Redesigning a minibinder against an HTH rpiR-type domain-containing protein

Target, HTH rpiR-type domain-containing protein: MNQTTSLLTLLCSDYDKFFEAEKKIADYIIANKKAALDMTIAELAKASDTSDATVSRFCKKLGLKNYQTFRLALAKDVMEEQQQSLSTSNDISLDNVNQSLQNILANKVAELTSTVSMIEADNLTAIIRCLESADIIQVAAVGNTIPVAMDAAFKFNQLGLRTVCSEILEKQSAFALTLTPGDVLLVISTSGTSKRLTQLVRAARDNHATVVLITNDRESPLAKLSNYLLITATREKLLTGDFAFSRVSATAMIEILYLFLFIDMDGTREAIRRHEETIRPDKKE

Starting minibinder: SRRYPGYMGMDDFLDFLNNADWDDGGNEAIYPFLLSVLQLAHLIDNAGTDSERRAFNARVERLIERRAAAKDNEALSSLARKLLRFFRAVQAR

The two are predicted to dock like this:
């Protein structure tokens, strides 16, 4: 495909040359770009009030081998529109709130997209098995990631997993010294460079507990001490280009673990129900 | 578009799609596979660090290798084997 002409640009520039049925297809795609990406040829034909044969001939008229190449060309255009917005848009200012909100959104979407795209199925499965079979899970973090660790412990407790977390480093260290081979230490450290967490991880390793690390740096000191890694693309630039701390990817990773544990473990619906009943007197409903 | 020597970015992947001998044959499983490769090629072009780019490149290689070896859909596996040869040629540049 010629890089100087996008599919959407071609649909607009050549519109007047299309037959009436072809115009219906173009109209639908231009108005419904994202929905069209997920459509089979039959679904697009139905949505545009045309036929499979008409859609197929239209793809060939546009210079595309087949319908799947057409969908990929449209996907490319949508991704490039998003990338153009992102590349110019790290600024945040009260002088342009609407654009600032779009800049923030684009950065979060890019971060999550990269984080999820780096997850490998075999590695995630091994981590899920490790957490499911753990006698005790300790979640450890320092600084700004402590709230993510607390969220993990709450979520895992709802599933019936015996999980502990503390915001006090001395308590985390004392508990880590009690870990045994059937236990898991889940560490959340964006940079993977915390000396305070290093001592805690060494204690877990000395006691033969399994260490799982959520970090943005596979080559960090904590990563080298860990049995399993989940890599985040935590990379937020605010105003001047240095990383600002972001908890979005770490939080998303905890929710991913939660959802897979919820689906794969026996009795999780009942465990959640039982927990909800213990807090019912605190709710009005 | 940006190009990084040894990586299959968007331009290289589109070259494959336009020039290789393949036919979708009405096989709807081809699109999800090719879209996954397209998304990874896009991420490679726009990676913020070389570490991220290497991670995406390893991911796309594994995706193509697994699809090429699969036995459940010969038309798709044949396409994936063609893409794997192309991918290896790009790496060798």
């Amino acid at each position: 495909m010629n890089q100087t002409t996008s599919l959407l640009t071609l649909l607009c520039s050549d519109y007047d040359k299309f037959f009436e049925a072809e115009k219906k297809i173009a109209d639908y795609i231009i108005a419904n770009k994202k929905a069209a990406l997920d459509m089979t040829i039959a679904e697009l034909a139905k949505a545009s009030d045309t036929s499979d044969a008409t859609v197929s001939r239209f793809c060939k008229k546009l210079g595309l081998k087949n319908y799947q190449t057409f969908r990929l060309a449209l996907a490319k255009d949508v991704m490039e529109e998003q990338q153009q917005s992102l590349s110019t848009s790290n600024d945040i200012s009260l002088d342009n709130v609407n654009q600032s909100l779009q800049n923030i959104l684009a950065n979060k979407v890019a971060e999550l997209t990269s984080t999820v795209s780096m997850i490998e199925a075999d590695n995630l499965t091994a981590i899920i098995r490790c957490l499911e079979s753990a006698d005790i899970i300790q979640v450890a973090a320092v600084g700004n990631t402590i709230p993510v660790a607390m969220d993990a412990a709450f979520k895992f407790n709802q599933l019936g997993l015996r999980t502990v977390c503390s915001e006090i480093l001395e308590k985390q260290s004392a508990f880590a010294l009690t870990l045994t081979p059937g236990d898991v230490l889940l560490v959340i450290s964006t940079s993977g460079t915390s000396k305070r967490l290093t001592q805690l991880v060494r204690a877990a390793r000395d006691n033969h507990a399994t260490v799982v690390l959520i970090t943005n740096d596979r080559e960090s000191p904590l990563a080298k001490l860990s049995n399993y890694l989940l890599i985040t693309a935590t990379r937020e630039k605010l105003l001047t280009g240095d990383f600002a701390f972001s908890r979005v990817s770490a939080t998303a990773m905890i929710e991913i673990l939660y959802l897979f544990l919820f689906i794969d473990m026996d009795g999780t619906r009942e465990a959640i129900r039982r927990h909800e009943e213990t807090i019912r007197p605190d709710k009005k409903e | 578009s940006r190009r990084y020597p040894g990586y299959m970015g968007m331009d290289d992947f589109l070259d494959f799609l336009n020039n290789a001998d393949w036919d979708d044959g009405g096989n709807e499983a081809i699109y999800p596979f090719l879209l996954s490769v397209l998304q990874l090629a896009h991420l490679i072009d726009n990676a913020g660090t070389d570490s991220e780019r290497r991670a995406f490149n390893a991911r796309v290689e594994r995706l193509i290798e697994r699809r090429a070896a699969a036995k459940d859909n010969e038309a798709l596996s044949s396409l994936a084997r063609k893409l794997l040869r192309f991918f290896r040629a790009v790496q060798a540049r």

Every structure and binding outcome here was computed, not measured in an experiment.

1. Y31F made predicted binding stronger and became the current lead. In the binder's second helix, Tyr31 had rested against the target's Arg71 and Leu72 and hydrogen-bonded to the backbone of Leu37. Phenylalanine kept the packing but, lacking a hydroxyl, gave up that bond. Binder Leu38 gained contact with target Lys76, while binder Glu28 lost its salt bridge to Arg71. These exchanges do not readily explain the gain.

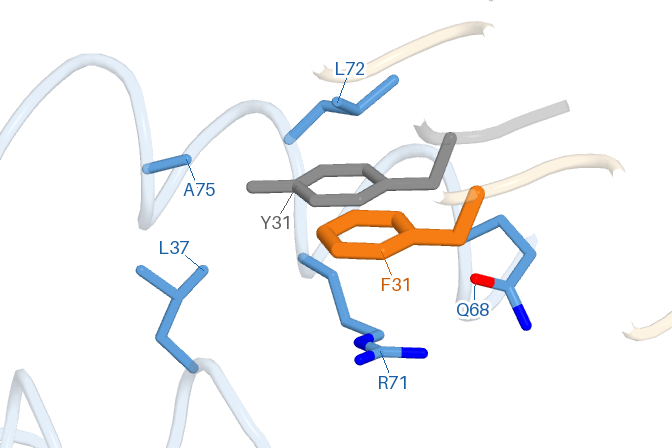
Y31F near target Leu37, Arg71 and Leu72, with the old side chain in gray, the new one in orange and target residues in blue. Each close-up shows one of several predicted models, with close polar atoms joined by dashes; the text goes by what most predictions agree on, which may be fewer bonds.

2. With M10Q+N19T, predicted affinity increased, and both first-helix changes joined the current lead. Met10 had lain against target Lys76 and Glu80. Glutamine stayed against Lys76 and hydrogen-bonded to Glu80, plausibly a better match for these charged neighbors. Binder position 19 had no lasting target contact as either residue, though its contribution was not tested separately.

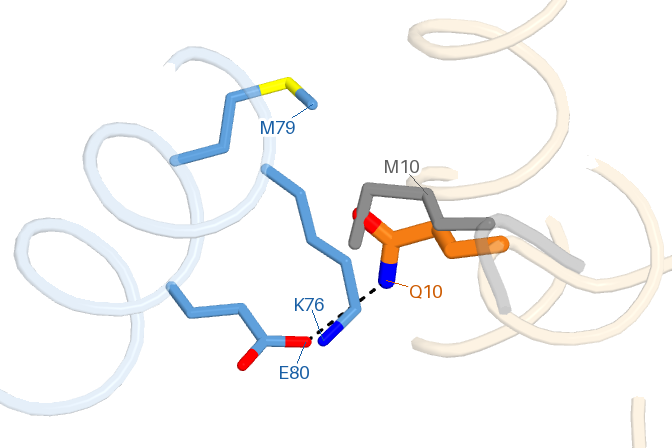
M10Q beside target Lys76, Met79 and Glu80.

3. L17N+A20Q underperformed badly in silico. Leu17, in the binder's first helix, had only grazed target Lys65, Thr69 and Leu72, and Ala20, in the following loop, had made a backbone hydrogen bond to Lys65. The variant could not be placed reliably on the target. Losing a leucine may have unsettled the binder's fold, or glutamine may have disturbed the loop.

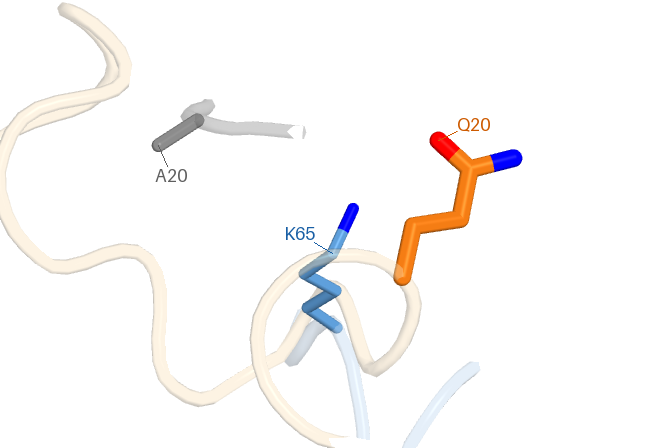
A20Q near target Lys65, with the variant superimposed on the earlier design's pose.

4. A20P+F56W made predicted binding much weaker. Proline has no backbone NH and restricts loop shape, and binder position 20 lost its hydrogen bond to target Lys65, although binder Trp22 picked one up. In the third helix, Phe56 had covered target Ser114, Ser117 and Met118, whereas the bulkier tryptophan kept only Ser117 and Met118. Either change could have been responsible.

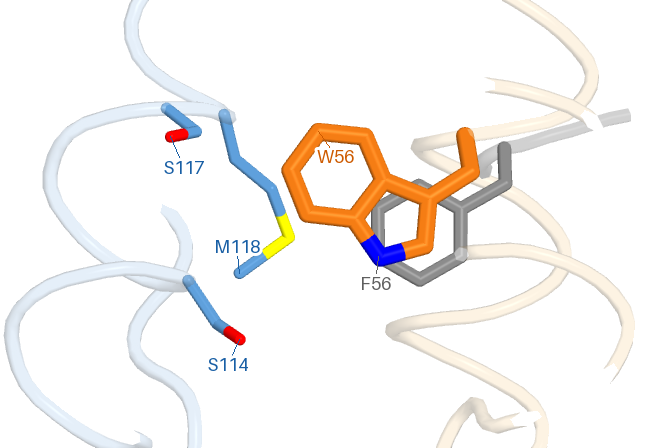
F56W beside target Ser114, Ser117 and Met118.

5. D24Q alone caused the modelled interface to deteriorate sharply. Asp24, in the loop before the binder's second helix, had sat against target Gln68, and with glutamine no dependable binding arrangement emerged. That modest contact hardly explains such a loss. The short, negative side chain may have shaped the loop or complemented the target's nearby Arg71.

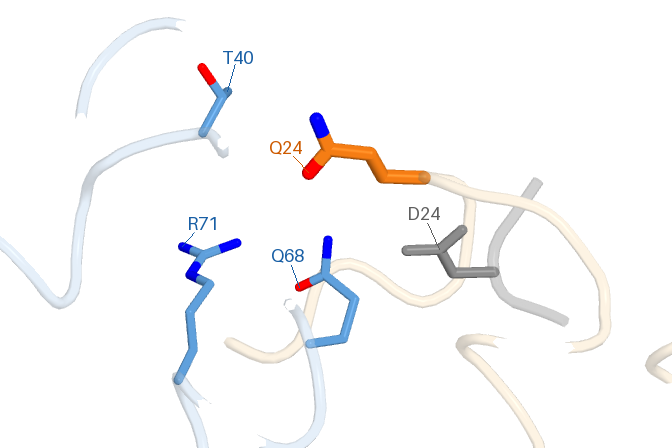
D24Q near target Thr40, Gln68 and Arg71, with the variant overlaid on the earlier design's pose.

6. L34I+S51V was expected to reduce affinity greatly. In the binder's second helix, isoleucine retained Leu34's contact with target Leu72 and added Gln68. In the third, Ser51 had brushed target Asn216, Asp217 and Arg218, while valine found no consistent partner. The contacts leave the size of the drop unexplained, though both new residues branch close to the backbone, which can be awkward in helices.

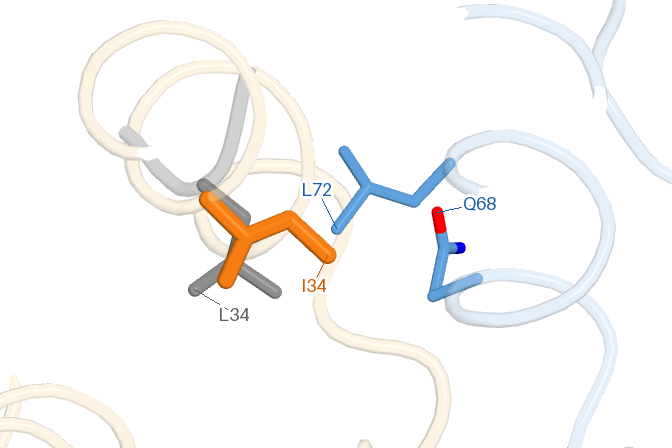
L34I beside target Gln68 and Leu72.

7. Predicted affinity decreased with F31G+F56W. Glycine removed the binder's ring from target Arg71 and Leu72, leaving only a faint contact with Gln68, and Trp56 again failed to engage target Ser114. Lost packing and a more flexible second helix are plausible costs of glycine, but the tryptophan may have shared the blame.

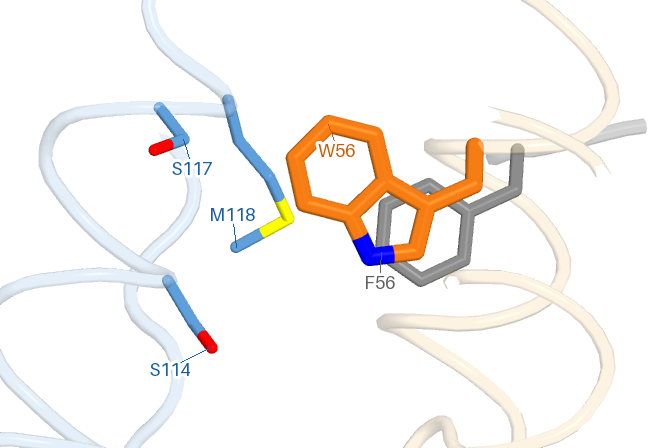
F56W with target Ser114, Ser117 and Met118.

8. R59H left predicted binding about the same, so the current lead kept its arginine. In the binder's third helix, histidine preserved Arg59's hydrogen bond to the backbone of target Ser117 and added contact with Met118 and Glu120. Binder Arg66 also formed a salt bridge to target Asp122. Apparently either polar side chain could serve here, and the extra contacts brought no clear benefit.

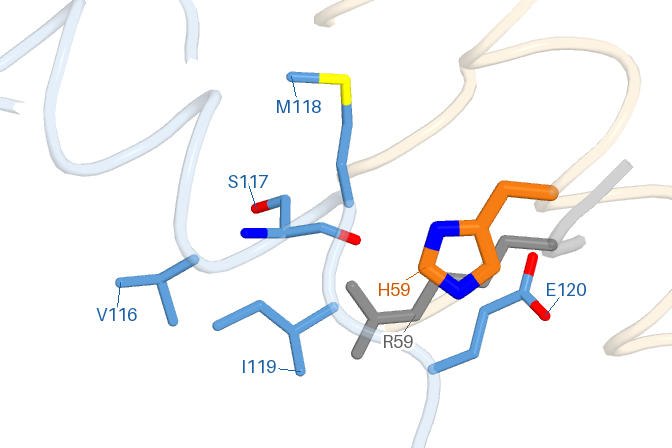
R59H beside the target stretch from Val116 to Glu120.

9. E52L+F56L underperformed the current lead in silico. Glu52, in the binder's third helix, had only skimmed the target, while leucine settled against Ser114, Met118 and Ala233. One turn along, however, Leu56 kept just Met118, giving up the ring's contacts with Ser114 and Ser117. The new hydrophobic packing may not have made up for the lost aromatic surface.

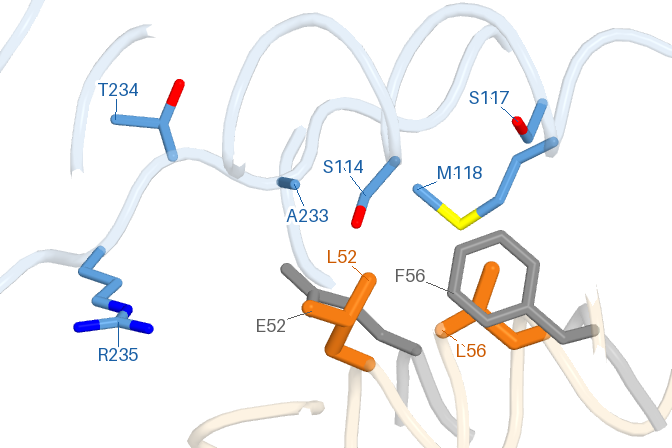
E52L+F56L near target Ser114, Ser117, Met118 and Ala233 to Arg235.

10. N18Y+F56W gave weaker predicted binding. Asn18, in the binder's first helix, had touched target Leu64 and hydrogen-bonded to the Lys65 backbone. Tyrosine reached Gln3, Leu64 and Thr69 but dropped that bond. Trp56 this time lost target Met118, and binder Asp11 lost its salt bridge to Lys76. Tryptophan at 56 had again accompanied a decline, though never as the only change.

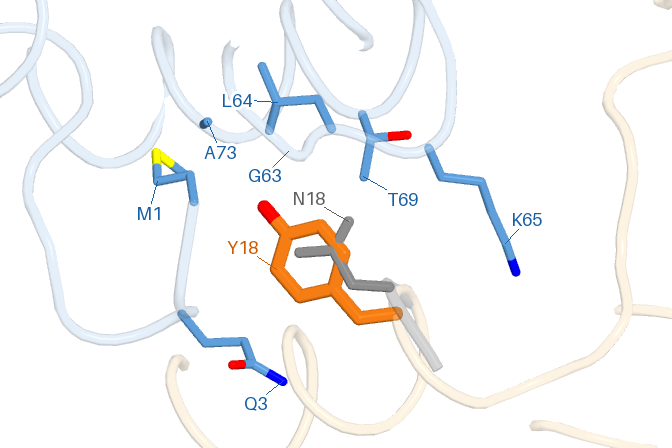
N18Y among target residues including Gln3, Leu64, Lys65 and Thr69.

11. The modelled interface deteriorated severely with L14K+L34I, and no trustworthy complex was obtained. Both binder leucines had pressed against target Leu72, with Leu14 also meeting Lys76. Lysine would bring a positive charge to a hydrophobic contact beside another positive charge, a likely mismatch. Yet L34I had also featured in the large loss of step 6, so lysine cannot be singled out.

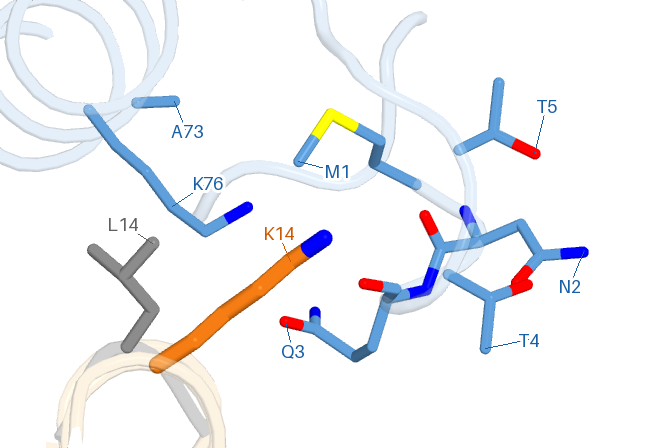
L14K near target Ala73, Lys76 and Met1 to Thr5, with the variant placed on the earlier design's pose.

12. F31Y+D45E made little difference to predicted affinity and was not kept. Tyrosine restored the hydrogen bond to the target's Leu37 backbone while staying against Arg71 and Leu72. Position 45, further along the binder's second helix, had no stable contact with either acidic residue. Taken with step 1, this suggests that the ring mattered more than the hydroxyl, and that phenylalanine's advantage might depend on context.

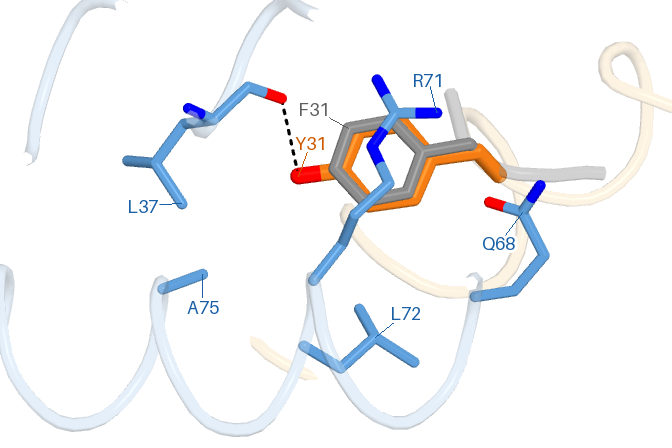
F31Y beside target Leu37, Gln68, Arg71, Leu72 and Ala75.

13. Predicted affinity fell steeply with L38D+E52A, and the binder's placement became uncertain. Leu38, in the second helix, had nestled among target Leu72, Ala75, Lys76 and Met79, whereas binder Glu52 had made only glancing contacts. Aspartate is the likelier culprit, since burying a carboxylate against a largely nonpolar surface is costly, but it was not tested alone.

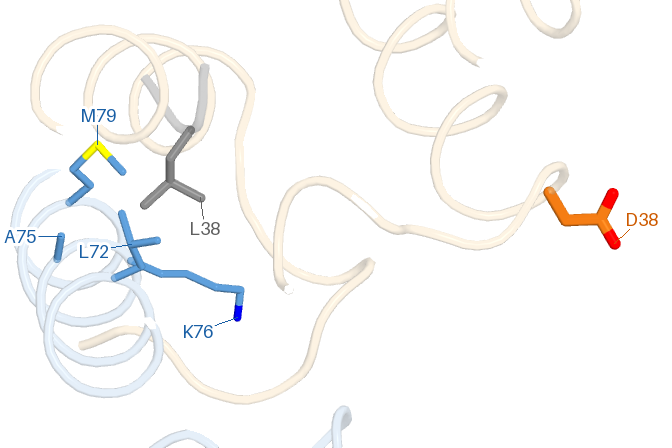
L38D among target Leu72, Ala75, Lys76 and Met79, with the variant superimposed on the earlier design's pose.

14. L14I+D15L performed about as well as the current lead in silico and did not replace it. In the binder's first helix, Ile14 held on to target Leu72 but lost Lys76. Leu15 reached target Gln3, where aspartate had had no regular partner. Position 14 seemed to tolerate another hydrophobic side chain, unless the neighboring change masked a cost.

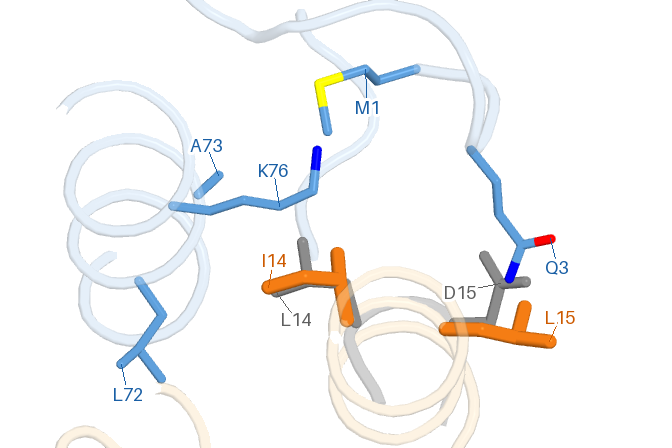
L14I+D15L near target Gln3, Leu72, Ala73 and Lys76.

15. N46A+E52K was expected to reduce affinity. Asn46, in the binder's second helix, had leaned on target Gln83, which the shorter alanine scarcely reached. Lys52 reversed the charge of a glutamate that had lain near target Arg235, and made no persistent contact. Lost packing or charge repulsion could have contributed, but the binder also shifted on the target, blurring any local explanation.

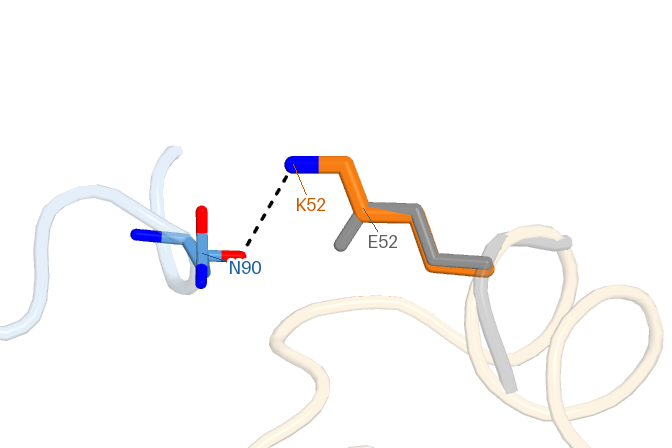
E52K and target Asn90, with the old binder overlaid on the new pose.

16. N18Q+N46H made predicted binding stronger, and the pair entered the current lead. Binder Gln18 kept asparagine's contact with target Leu64 and its bond to the Lys65 backbone, and added hydrogen bonds to the Gly63 backbone and to Thr69. Binder His46 stayed against target Gln83 and hydrogen-bonded to Glu80, as binder His42 now did too. Both larger polar side chains appeared to reach partners that asparagine had missed, so neither takes sole credit.

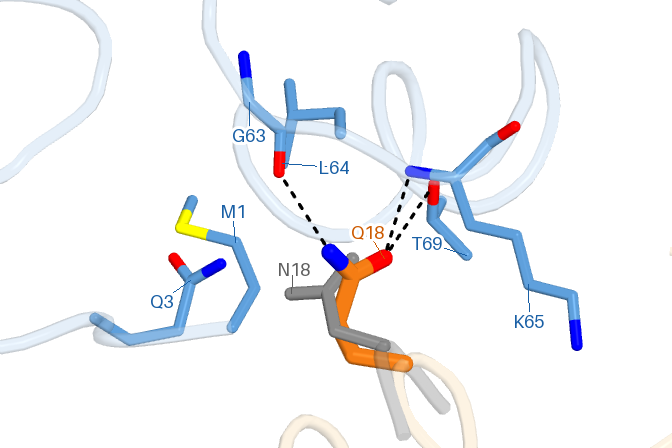
N18Q near target Gly63, Leu64, Lys65 and Thr69.

17. With D15T+L34M, the modelled interface deteriorated, and the current lead stood. The direct contacts hardly changed: binder position 15 still grazed target Gln3, and Met34 met Leu72 as leucine had. However, binder Gln18 lost its hydrogen bond to Thr69 and its packing against Lys65, and binder Trp22 lost Thr69. The changes may have acted indirectly by loosening this part of the interface.

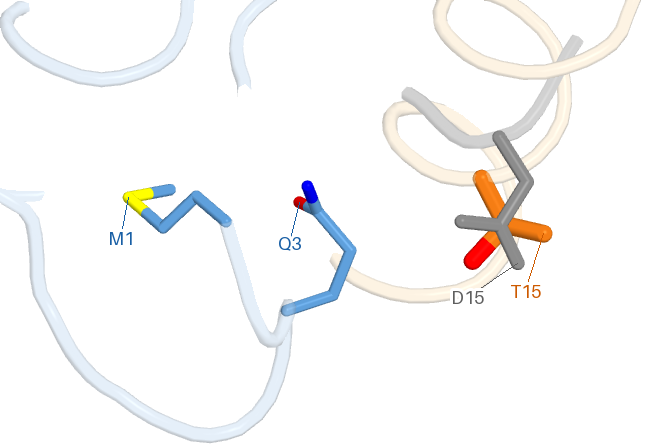
D15T near target Met1 and Gln3.

The best design came from step 16. It carried M10Q+N18Q+N19T+Y31F+N46H, had a confidently modelled interface and far outperformed the starting design in silico.

Final minibinder: SRRYPGYMGQDDFLDFLQTADWDDGGNEAIFPFLLSVLQLAHLIDHAGTDSERRAFNARVERLIERRAAAKDNEALSSLARKLLRFFRAVQAR

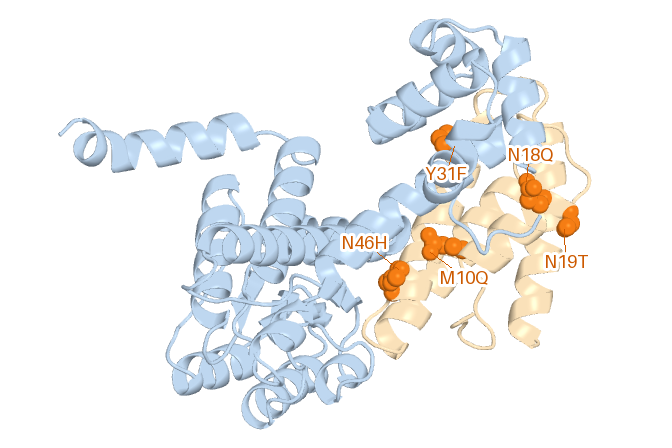
The whole final complex, with the target in pale blue, the binder in pale orange and side chains that differ from the start as orange spheres.

For this target, the predictions favor a hydrophobic center facing the helix that bears Leu72, Ala75, Lys76 and Met79. The binder supplied it with leucines at 14, 34 and 38 and an aromatic ring at 31. Isoleucine appeared acceptable at 14 and tyrosine at 31, while no variant that replaced Leu34 held up.

Around that center, they favor polar side chains long enough to hydrogen-bond: binder Gln10, His42 and His46 toward target Glu80, and binder Gln18 toward Thr69 and the backbone of Gly63 and Lys65. Binder Asp11 paired with target Lys76, and the binder's loop fared best with Ala20 and Asp24 intact. On the third helix, they favor phenylalanine at 56 against target Ser114, Ser117 and Met118, with arginine or histidine at 59 bonding to the Ser117 backbone.

Glutamine at binder position 24 is the clearest thing to avoid, since it caused a large predicted loss by itself. The other warnings rest on paired changes and are less certain: charges at 14 or 38, glycine at 31, proline or glutamine at 20, tyrosine at 18, tryptophan or leucine at 56, and replacements of Leu17, Ser51 or Glu52.